The surface this antibody covers belongs to a globin domain-containing protein from Rhabditomorpha. It is mostly helical, with a stretch of loop alongside, and it mixes arginines and other polar residues with hydrophobic leucines and phenylalanines.

The target sequence is: MEDLHLTSEEKDMIKRSWKVLQKNLNQTAICIFEMIFTQSPDAKQLFPFMRISQSTKSREMEFHALRFMQVLESVVKFLNDPTMLNPLCDNLGRIHGRLSETRGFRTHHWSVFVECTLFHLRRVLAKENEFSELQLLDQTILCWRSILLALIERMKKFDEAPIVLLRAFSTH

The starting binder is an antibody Fv, with a heavy and a light variable domain: VH: QVQLQESGPGLVAPSQSLSITCTVSGFSLTDDDVNWVRQPPGKGLEWLGMIESGGSTNYNSALKSRLSISKDNSKSQVFLKMNSLHTDDTARYYCARESFQILDYWGQGTTLTVSS VL: DIVLTQSPASLSASVGETVTITCRASGNVFNDLAWYQQKQGKSPQLLVYYASMLADGVPSRFSGSGSGTQYSLKINSLQPEDFGSYYCQHALRFPYTFGGGTKLEIK

Predicted starting complex, target first:
């Protein structure tokens, strides 16, 4: 997380936006994963719950989506010292490296995760009066994009697989 | 159905070496990791180490000079080897499957007694 | 190494009571924490993973909570089959470690 450089104003945007986002964490996370699976159906093979009955699938999807939101909450908590997140990122990177080897995790999956996440963060924030001005909303989403890219870059440093995912992702 | 079963020598003299075999079924060793955990009589659980689906190993820091974990994917077997046994190594030895960092299935364990 | 300290080391309770067991980590484990139940003479069994997710087949009277360095396992309406030992375990980084255990005895 050494590459994450936010100004004091940008950190404040993230903290204020998180206060809005956390009100509906489960619903937002569900929407993100539903969009991921719609835009990239092959991503279903990455998640064991997508191979089980629909009722079990729904419950486990909610739990895995909540795990993703727990990661984002940790990022907000450590904005002033993002290197405290390095153990979490290295853990997630080790898990991801195995998915690349065993379940077909590929470059487009990072792109889909980031874009679907940013879409729903924007959707939820745009409903709040505090973020109704387009310039503030755009700046806040760019800060979240920087955070997501820094997480992915750190996770990829742990994974020795020859994946050039983050560079392709950054040029979009 | 996921199953793990440990087998070992039962009784070994001090200073000798141990080899325990974990035979697995219901999953592939190329997909999931296997961990080794021991429990001395009347005591708690101690993590010994693990072998990843890709073959990399990680060990308990205090024991790593004496431990070796290996596997044979085609035979669905994982091997724990421990050198220079002490009476303190008397314990029940378990293997357990790790999937997504969760030890979700455990073998029944096999007891090792180190006695002179 | 991350050290997990469980409290209490032993606990006696009556059927129908609610008990809470705690696990304190020497460093942040970021919810990468599991709880296991071990009945006398049996292998450990997974109860909770990622701090709060119940494993399949685990009764809803069990619940996990916590974050950071402080985690808890709660058993509502204690049943006779719940006696045994309970262990927390983290998988954030190597080496993995277990808590020292909590022995739950039914009065």
């Amino acid at each position: 997380m050494e590459d994450l450089h936010l100004t004091s104003e940008e950190k404040d945007m993230i903290k204020r936006s998180w206060k809005v986002l956390q009100k509906n964490l489960n619903q937002t996370a569900i929407c993100i994963f539903e969009m991921i699976f719609t835009q990239s159906p092959d991503a279903k093979q990455l998640f064991p719950f997508m191979r089980i009955s629909q009722s079990t699938k729904s419950r486990e999807m909610e739990f895995h989506a909540l795990r993703f939101m727990q990661v984002l909450e940790s990022v907000v908590k450590f904005l002033n010292d993002p290197t405290m997140l390095n153990p979490l990122c290295d853990n997630l990177g080790r898990i991801h490296g195995r998915l690349s080897e065993t379940r077909g995790f590929r470059t487009h999956h990072w792109s889909v995760f980031v874009e679907c996440t940013l879409f729903h963060l924007r959707r939820v924030l745009a409903k709040e009066n505090e973020f109704s001005e387009l310039q503030l909303l755009d700046q806040t989403i760019l800060c979240w994009r920087s955070i997501l890219l820094a997480l992915i870059e750190r996770m990829k440093k742990f994974d020795e697989a020859p994946i050039v995912l983050l560079r392709a992702f950054s040029t979009h | 159905q996921v199953q793990l079963q440990e087998s070992g020598p039962g009784l070994v003299a001090p200073s000798q070496s141990l080899s325990i075999t974990c035979t697995v079924s219901g999953f592939s060793l190329t997909d999931d990791d296997v961990n080794w955990v021991r429990q001395p009589p009347g005591k708690g659980l101690e993590w010994l180490g693990m072998i990843e689906s890709g073959g990399s190993t990680n060990y308990n820091s205090a024991l790593k000079s004496r431990l070796s974990i290996s596997k044979d994917n085609s035979k669905s077997q994982v091997f724990l080897k421990m050198n220079s046994l002490h009476t303190d190594d008397t314990a029940r030895y378990y293997c357990a499957r790790e999937s997504f960092q969760i030890l979700d299935y455990w073998g029944q364990g096999t007891t090792l007694t180190v006695s002179s | 190494d991350i050290v997990l300290t469980q409290s209490p080391a032993s606990l006696s309770a009556s059927v129908g009571e609610t008990v809470t067991i705690t696990c304190r980590a020497s460093g942040n484990v970021f919810n990468d924490l599991a709880w296991y139940q071990q009945k006398q003479g049996k292998s450990p069994q997974l109860l909770v993973y990622y701090a709060s997710m119940l494993a399949d087949g685990v009764p809803s009277r069990f619940s996990g909570s916590g974050s950071g360095t402080q985690y808890s396992l709660k058993i509502n309406s204690l049943q006779p089959e719940d006696f045994g030992s309970y262990y927390c375990q983290h998988a954030l980084r190597f080496p993995y470690t277990f808590g020292g255990g909590t022995k739950l005895e039914i009065k």

All structures and binding effects here are computed rather than measured, so they may be mistaken. Numbering runs sequentially along each chain. Binder residues are labelled heavy or light, and the rest belong to the target.

At the start, heavy Asp33 and heavy Glu52 form salt bridges with target Arg98. Target Asn91 hydrogen-bonds with heavy Gln101 and has backbone hydrogen bonds with light Ala91 and light Leu92, while light Phe30 nestles against Ser74, Phe78, Leu85 and Leu88. Each trial modifies the best design so far, called the working design, and is compared with it.

Trial 1 makes heavy E52W in CDR-H2, replacing a glutamate that lies against Arg98 and pairs with its charge. Set beside the working design, the variant is predicted to bind far more weakly, and it is dropped. No reliable bound arrangement emerges. Tryptophan cannot form the salt bridge, and its large ring may also crowd the site.

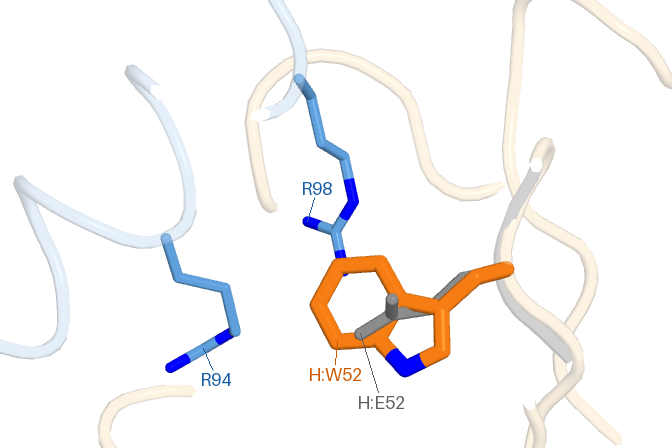
Heavy E52W is laid onto the earlier design's pose near target Arg94 and Arg98, with the old side chain gray, the new one orange and target residues blue. In every panel, a dashed line is a polar contact in that particular model; a bond that most other predictions lack is treated as absent in the text.

Trial 2 makes light Y50F + M53E in CDR-L2, where neither original residue keeps a steady contact with the target. The predicted outcome is a gain, and this becomes the working design. Light Phe50 now rests against Arg67 and makes a backbone hydrogen bond to Gln70, while light Glu53 touches Leu66. Removing the tyrosine hydroxyl may let the loop settle closer, but this trial alone cannot divide the credit.

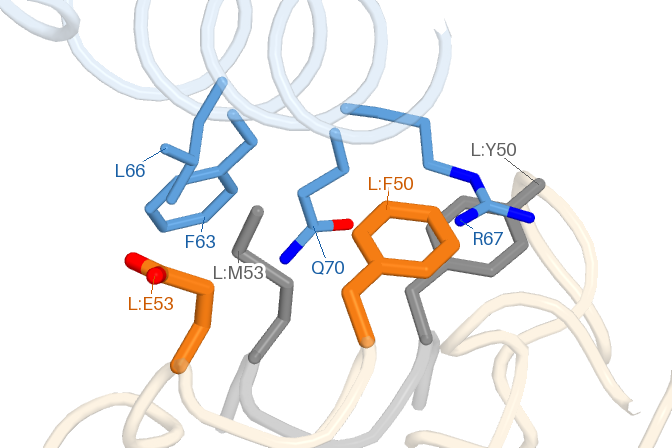
Light Y50F + M53E is shown with target Phe63, Leu66, Arg67 and Gln70.

Trial 3 makes light L92F in CDR-L3, where the leucine both touches Asn91 and has a backbone hydrogen bond to it. With this mutation in place, affinity is expected to be lower, so leucine stays. The phenylalanine keeps those contacts and adds Pro87 and Leu88, but heavy Gln101 and light Ala91 lose their hydrogen bonds to Asn91. The larger ring seems to buy its extra packing at the expense of the surrounding polar network.

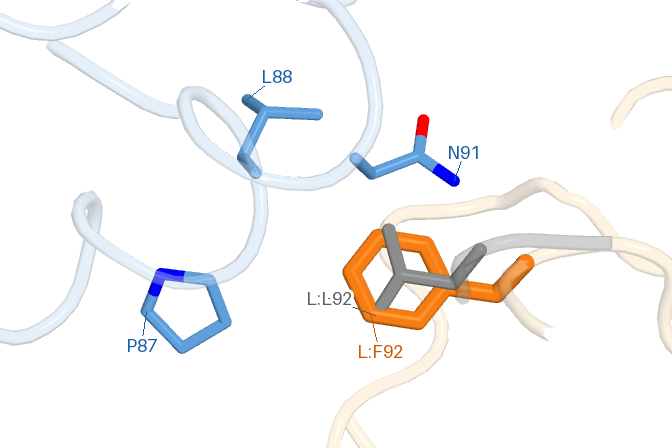
Light L92F is shown with target Pro87, Leu88 and Asn91.

Trial 4 combines heavy S53A + light N31G. The serine, in CDR-H2, grazes Thr102, and the asparagine, in CDR-L1, lies against Gln70. The pair impairs predicted binding and is set aside. Heavy Ala53 has no lasting contact, and light Gly31 only brushes Arg67. Lost packing on Gln70 or a floppier loop could be responsible, although neither mutation is tested alone.

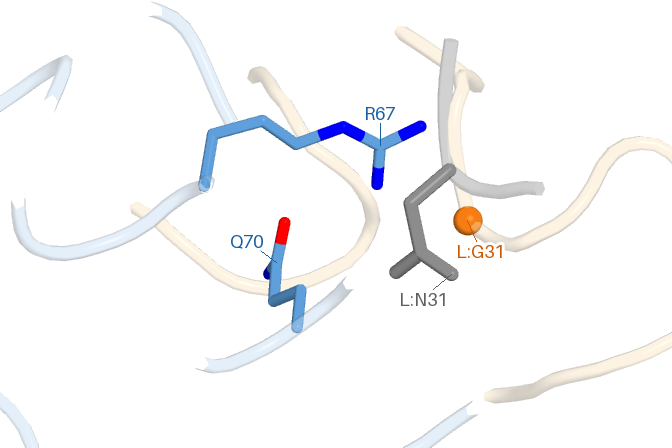
Light N31G is shown with target Arg67 and Gln70.

Trial 5 makes light L92G, removing the side chain that leans on Asn91. For binding, the mutation is predicted to be strongly detrimental, and it is not kept. The variant has no well-defined placement on the target. Glycine can still make backbone hydrogen bonds in principle, so the leucine probably contributes by filling space and holding the backbone in position.

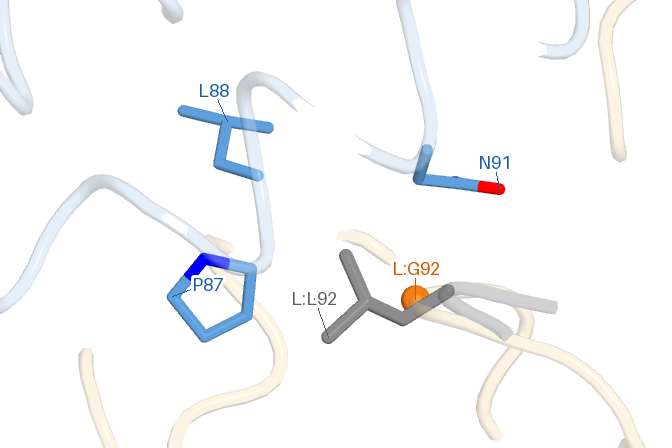
Light L92G is shown with target Pro87, Leu88 and Asn91.

Trial 6 makes light D32K in CDR-L1, where the aspartate has only glancing contact with Arg67 and Asn91. Against the working design, the variant is modelled as binding far more weakly, so aspartate remains. Its bound geometry is uncertain, but a longer, positive side chain near Arg67 would plausibly be repelled. A residue can matter through its charge even when it hardly touches its partner.

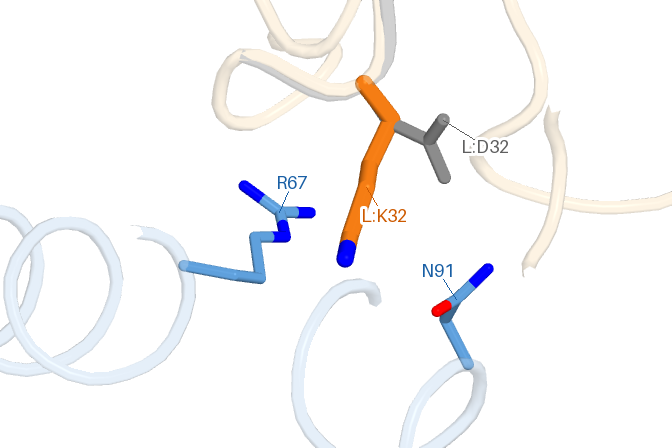
Light D32K is laid onto the earlier design's pose beside target Arg67 and Asn91.

Trial 7 makes heavy S53K, at the serine that skims Thr102. The computed outcome is a loss, and serine is retained. The lysine finds no steady partner. Elsewhere, heavy Asp31 loses a salt bridge with Arg103, and light Phe50 loses its backbone hydrogen bond to Gln70. Added length and positive charge beside this arginine-rich stretch may unsettle the wider interface.

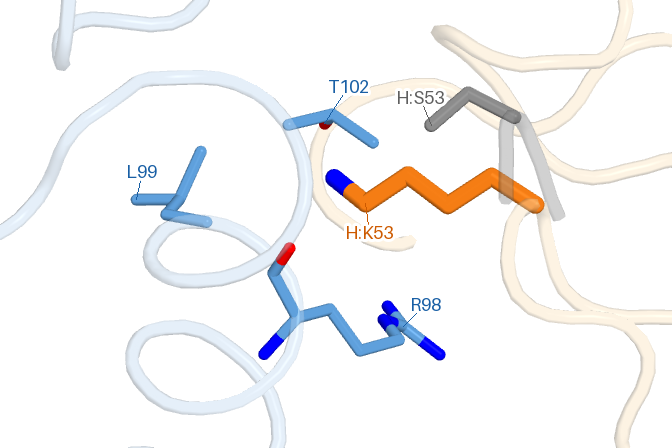
Heavy S53K is shown with target Arg98, Leu99 and Thr102.

Trial 8 makes light R93W + Y96H in CDR-L3. The arginine makes marginal contact with Asn91, as does the tyrosine with Arg94. Once both mutations are in the sequence, predicted affinity is much lower, and neither is carried forward. There is no dependable model of the complex to explain why. The original residues may help shape the loop that meets Asn91, but either change could be the cause.

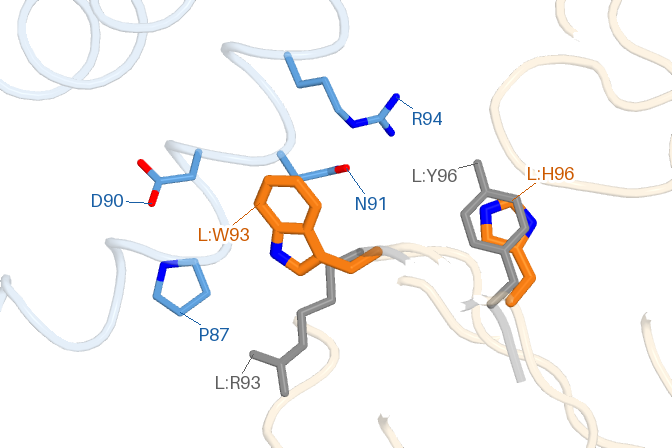
Light R93W + Y96H is shown with target Pro87, Asp90, Asn91 and Arg94.

Trial 9 makes light L92K, exchanging the leucine against Asn91 for a flexible, charged side chain. This severely impairs predicted binding and is discarded. The antibody again cannot be placed with confidence. Lysine is costly to remove from water, so it probably suits the neighbourhood of Pro87 and Leu88 poorly.

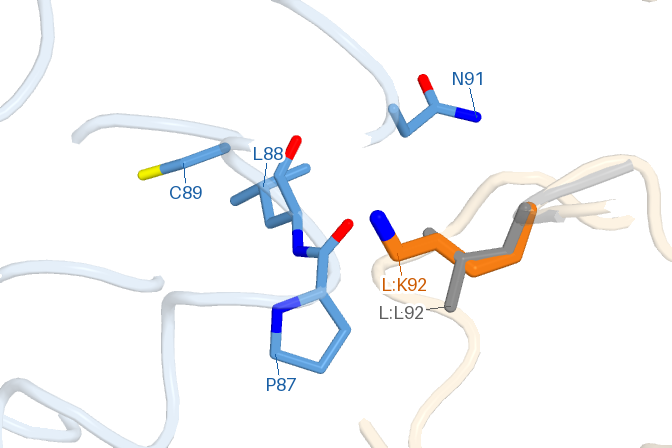
Light L92K is laid onto the earlier design's pose near target Pro87, Leu88, Cys89 and Asn91.

Trial 10 combines heavy R97H + light L92Y. The arginine, in CDR-H3, just reaches Phe49, while the leucine has its packing and backbone bond at Asn91. The combination is predicted to be detrimental, and the working design stands. The antibody adopts a different pose, with light Tyr92 against Ala126 and heavy His97 lacking a stable contact. Tyrosine may fit the original site poorly, as phenylalanine seemed to, but the heavy mutation could also contribute.

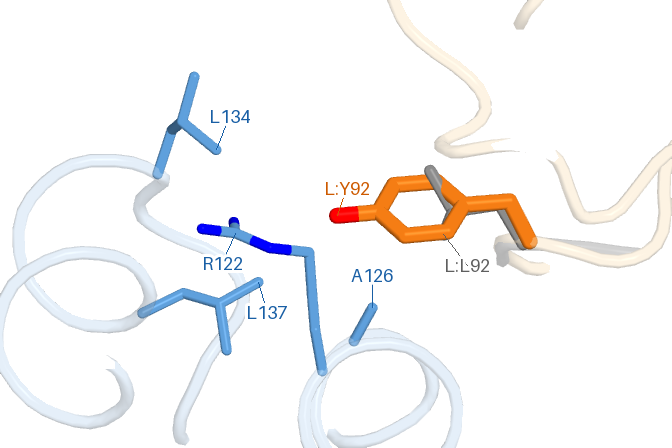
Light L92Y is shown near target Arg122, Ala126, Leu134 and Leu137, with the old binder laid onto the new pose.

Trial 11 makes light E53I, at the CDR-L2 glutamate that touches Leu66. The variant and the working design are predicted to bind about equally, so glutamate is kept. The isoleucine contacts Phe63 instead. Trading one hydrophobic neighbour for another may leave little net change, and the negative charge appears dispensable.

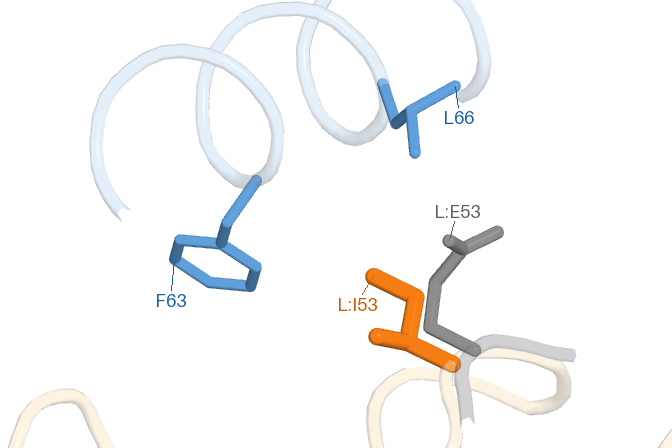
Light E53I is shown with target Phe63 and Leu66.

Trial 12 combines heavy Q101V + light F94I. The CDR-H3 glutamine hydrogen-bonds to Asn91 and lies against Ile95, and the CDR-L3 phenylalanine rests on Arg94. The predicted result is a large loss, so both original residues stay. No convincing bound pose is found. Valine cannot supply a side-chain hydrogen bond, and isoleucine lacks a flat ring to lay against arginine. Either or both could account for the result.

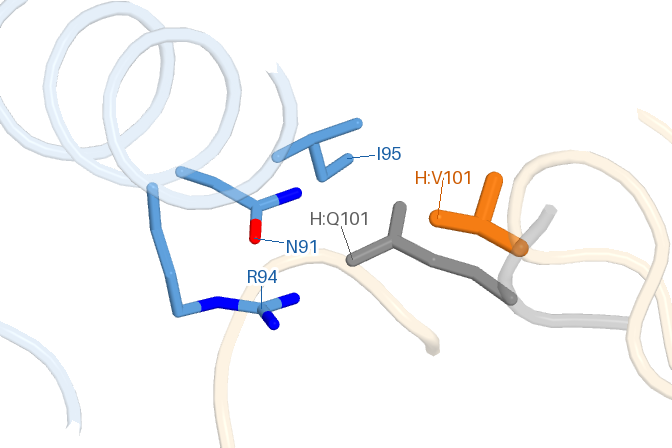
Heavy Q101V is shown with target Asn91, Arg94 and Ile95.

Trial 13 makes heavy E52D. In the working design, this glutamate forms salt bridges with both Arg94 and Arg98 and lies against the latter. With aspartate in its place, affinity is expected to be much lower, and the mutation is rejected. The Arg98 contacts survive and light Phe50 gains packing against Gln70, but the bridge to Arg94 disappears. Aspartate is one methylene shorter, which suggests that this position needs reach as well as charge.

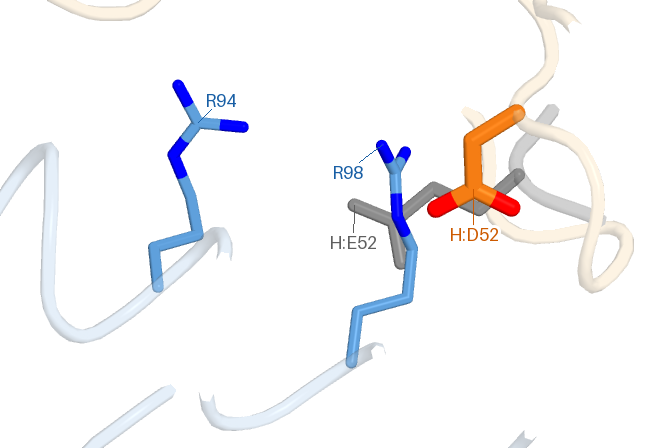
Heavy E52D is shown with target Arg94 and Arg98.

Trial 14 makes light N31F, at the CDR-L1 asparagine that rests on Gln70. The mutation improves predicted binding and joins the working design. The phenylalanine contacts both Gln70 and Glu73, the pose shifts, and heavy Ser53 gains a hydrogen bond to Arg98. A broad ring can cover the carbon portions of polar side chains, so the benefit may come from local packing together with the reseating of the antibody.

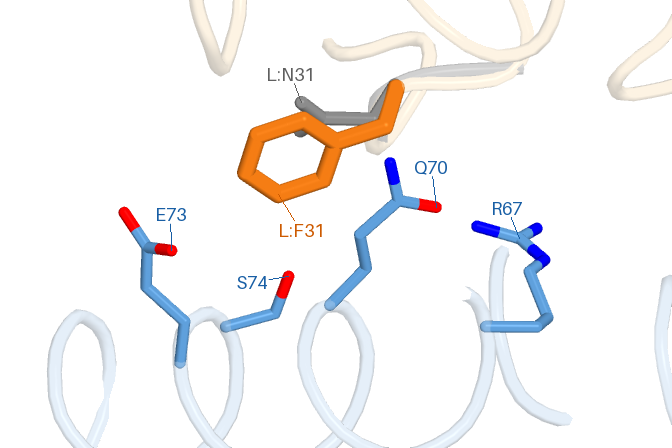
Light N31F is shown with target Arg67, Gln70, Glu73 and Ser74.

Trial 15 makes light F31K, replacing the ring that now lies across Gln70 and Glu73. The computed effect on binding is detrimental, so phenylalanine stays. Lysine still touches Gln70 and forms a salt bridge with Glu73, but the pose shifts and heavy Ser53 loses its hydrogen bond to Arg98. The new charge pair, which must compete with water, apparently does not replace what the ring provides.

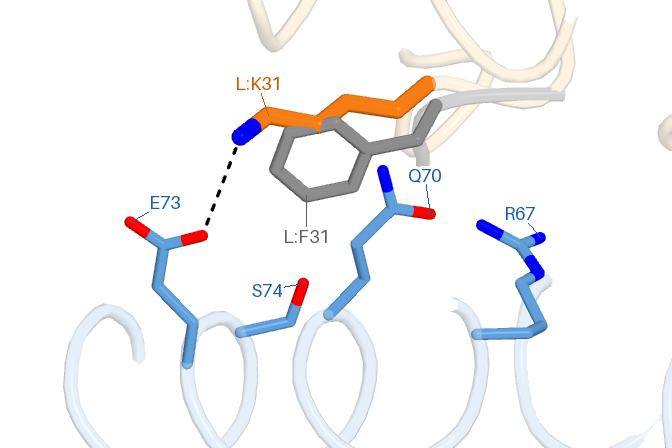
Light F31K is shown with target Arg67, Gln70, Glu73 and Ser74.

Trial 16 makes light E53M, returning the glutamate beside Leu66 to the starting methionine. This variant is predicted to bind more tightly than the working design and replaces it. Methionine contacts both Glu62 and Leu66. Light Leu54 also gains a backbone hydrogen bond to Arg59, and light Leu92 picks up Pro87. Removing a negative charge near Glu62 may help, but isoleucine did that without benefit in an earlier background, so methionine's length and flexibility probably matter.

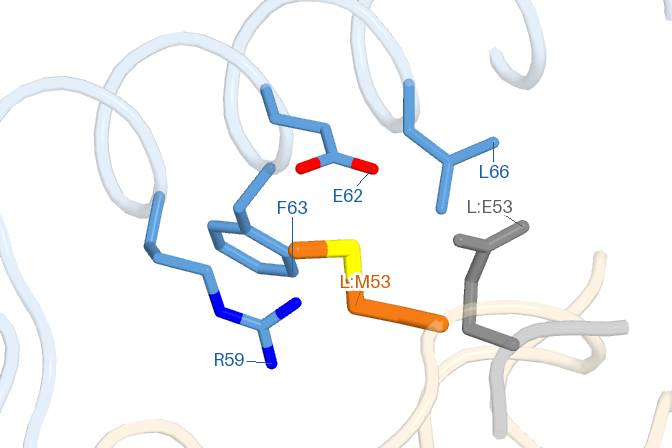
Light E53M is shown with target Arg59, Glu62, Phe63 and Leu66.

Trial 17 makes light L92P. The leucine now sits against Pro87 and Asn91, with backbone hydrogen bonds to Asn91 and Arg94. The predicted outcome is a large loss, and leucine is retained. Proline still touches Asn91 but makes neither bond. Heavy Gln101 lets go of Asn91 and Ile95, and light Phe30 loses its backbone bond to Arg67. New contacts do not compensate: heavy Phe100 meets Pro48, heavy Asp104 meets Ile52, and light Asp32 forms a salt bridge with Arg67. Proline restricts the backbone and lacks an amide hydrogen, which likely disrupts the loop's fit.

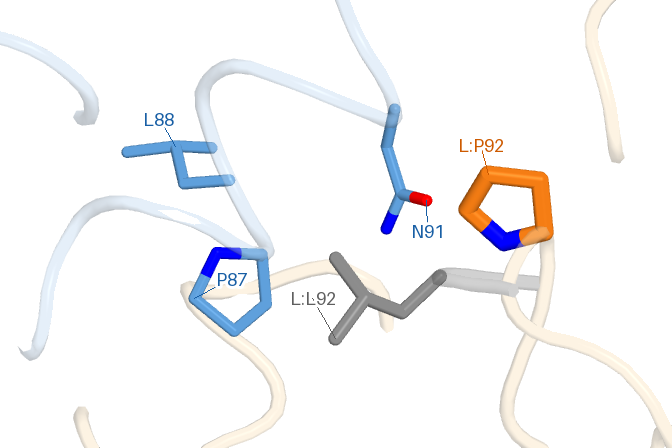
Light L92P is shown with target Pro87, Leu88 and Asn91.

The best design overall is the one from trial 16: VH: QVQLQESGPGLVAPSQSLSITCTVSGFSLTDDDVNWVRQPPGKGLEWLGMIESGGSTNYNSALKSRLSISKDNSKSQVFLKMNSLHTDDTARYYCARESFQILDYWGQGTTLTVSS VL: DIVLTQSPASLSASVGETVTITCRASGNVFFDLAWYQQKQGKSPQLLVYFASMLADGVPSRFSGSGSGTQYSLKINSLQPEDFGSYYCQHALRFPYTFGGGTKLEIK

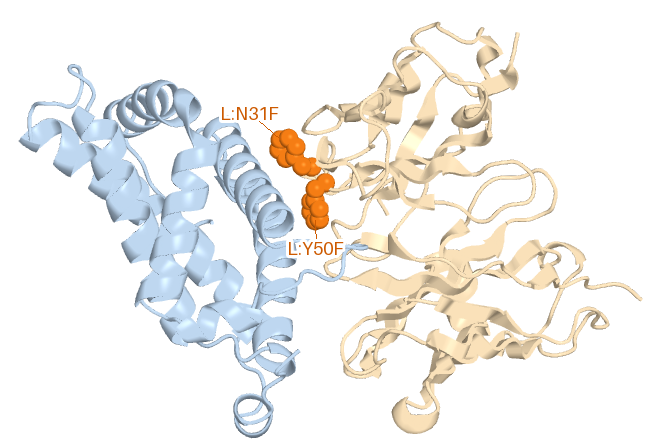
The whole final complex is shown with the target pale blue, the binder pale orange and the side chains that differ from the start as orange spheres.

This design differs from the start only by light Y50F + N31F, yet it is predicted to bind far better, with a confidently modelled interface. Because reversing light M53E helped, the gain in trial 2 probably came from light Y50F, although light Phe31 was present by the time of the reversal.

On this target, the predictions favor acidic residues at heavy 33 and 52 facing Arg98, with the reach of glutamate at heavy 52 and a small hydrogen-bonding serine at heavy 53. Around Asn91, they favor an intact network of heavy Gln101, light Ala91 and light Leu92, where leucine outperforms every replacement tried. Along the helical stretch from Glu62 to Phe78, they favor phenylalanine at light 31 and probably light 50, with flexible methionine at light 53. Light Phe30 on its hydrophobic patch and light Asp56 against Arg59 also support the modelled interface, though they, like heavy Asp33, are never varied.

The predictions argue against lysine at light 31, light 32 or heavy 53, against shortening or replacing the acid at heavy 52, and against aromatic rings, lysine, glycine or proline at light 92. They favor added packing where it leaves the hydrogen bonds and salt bridges around Asn91 and Arg98 in place.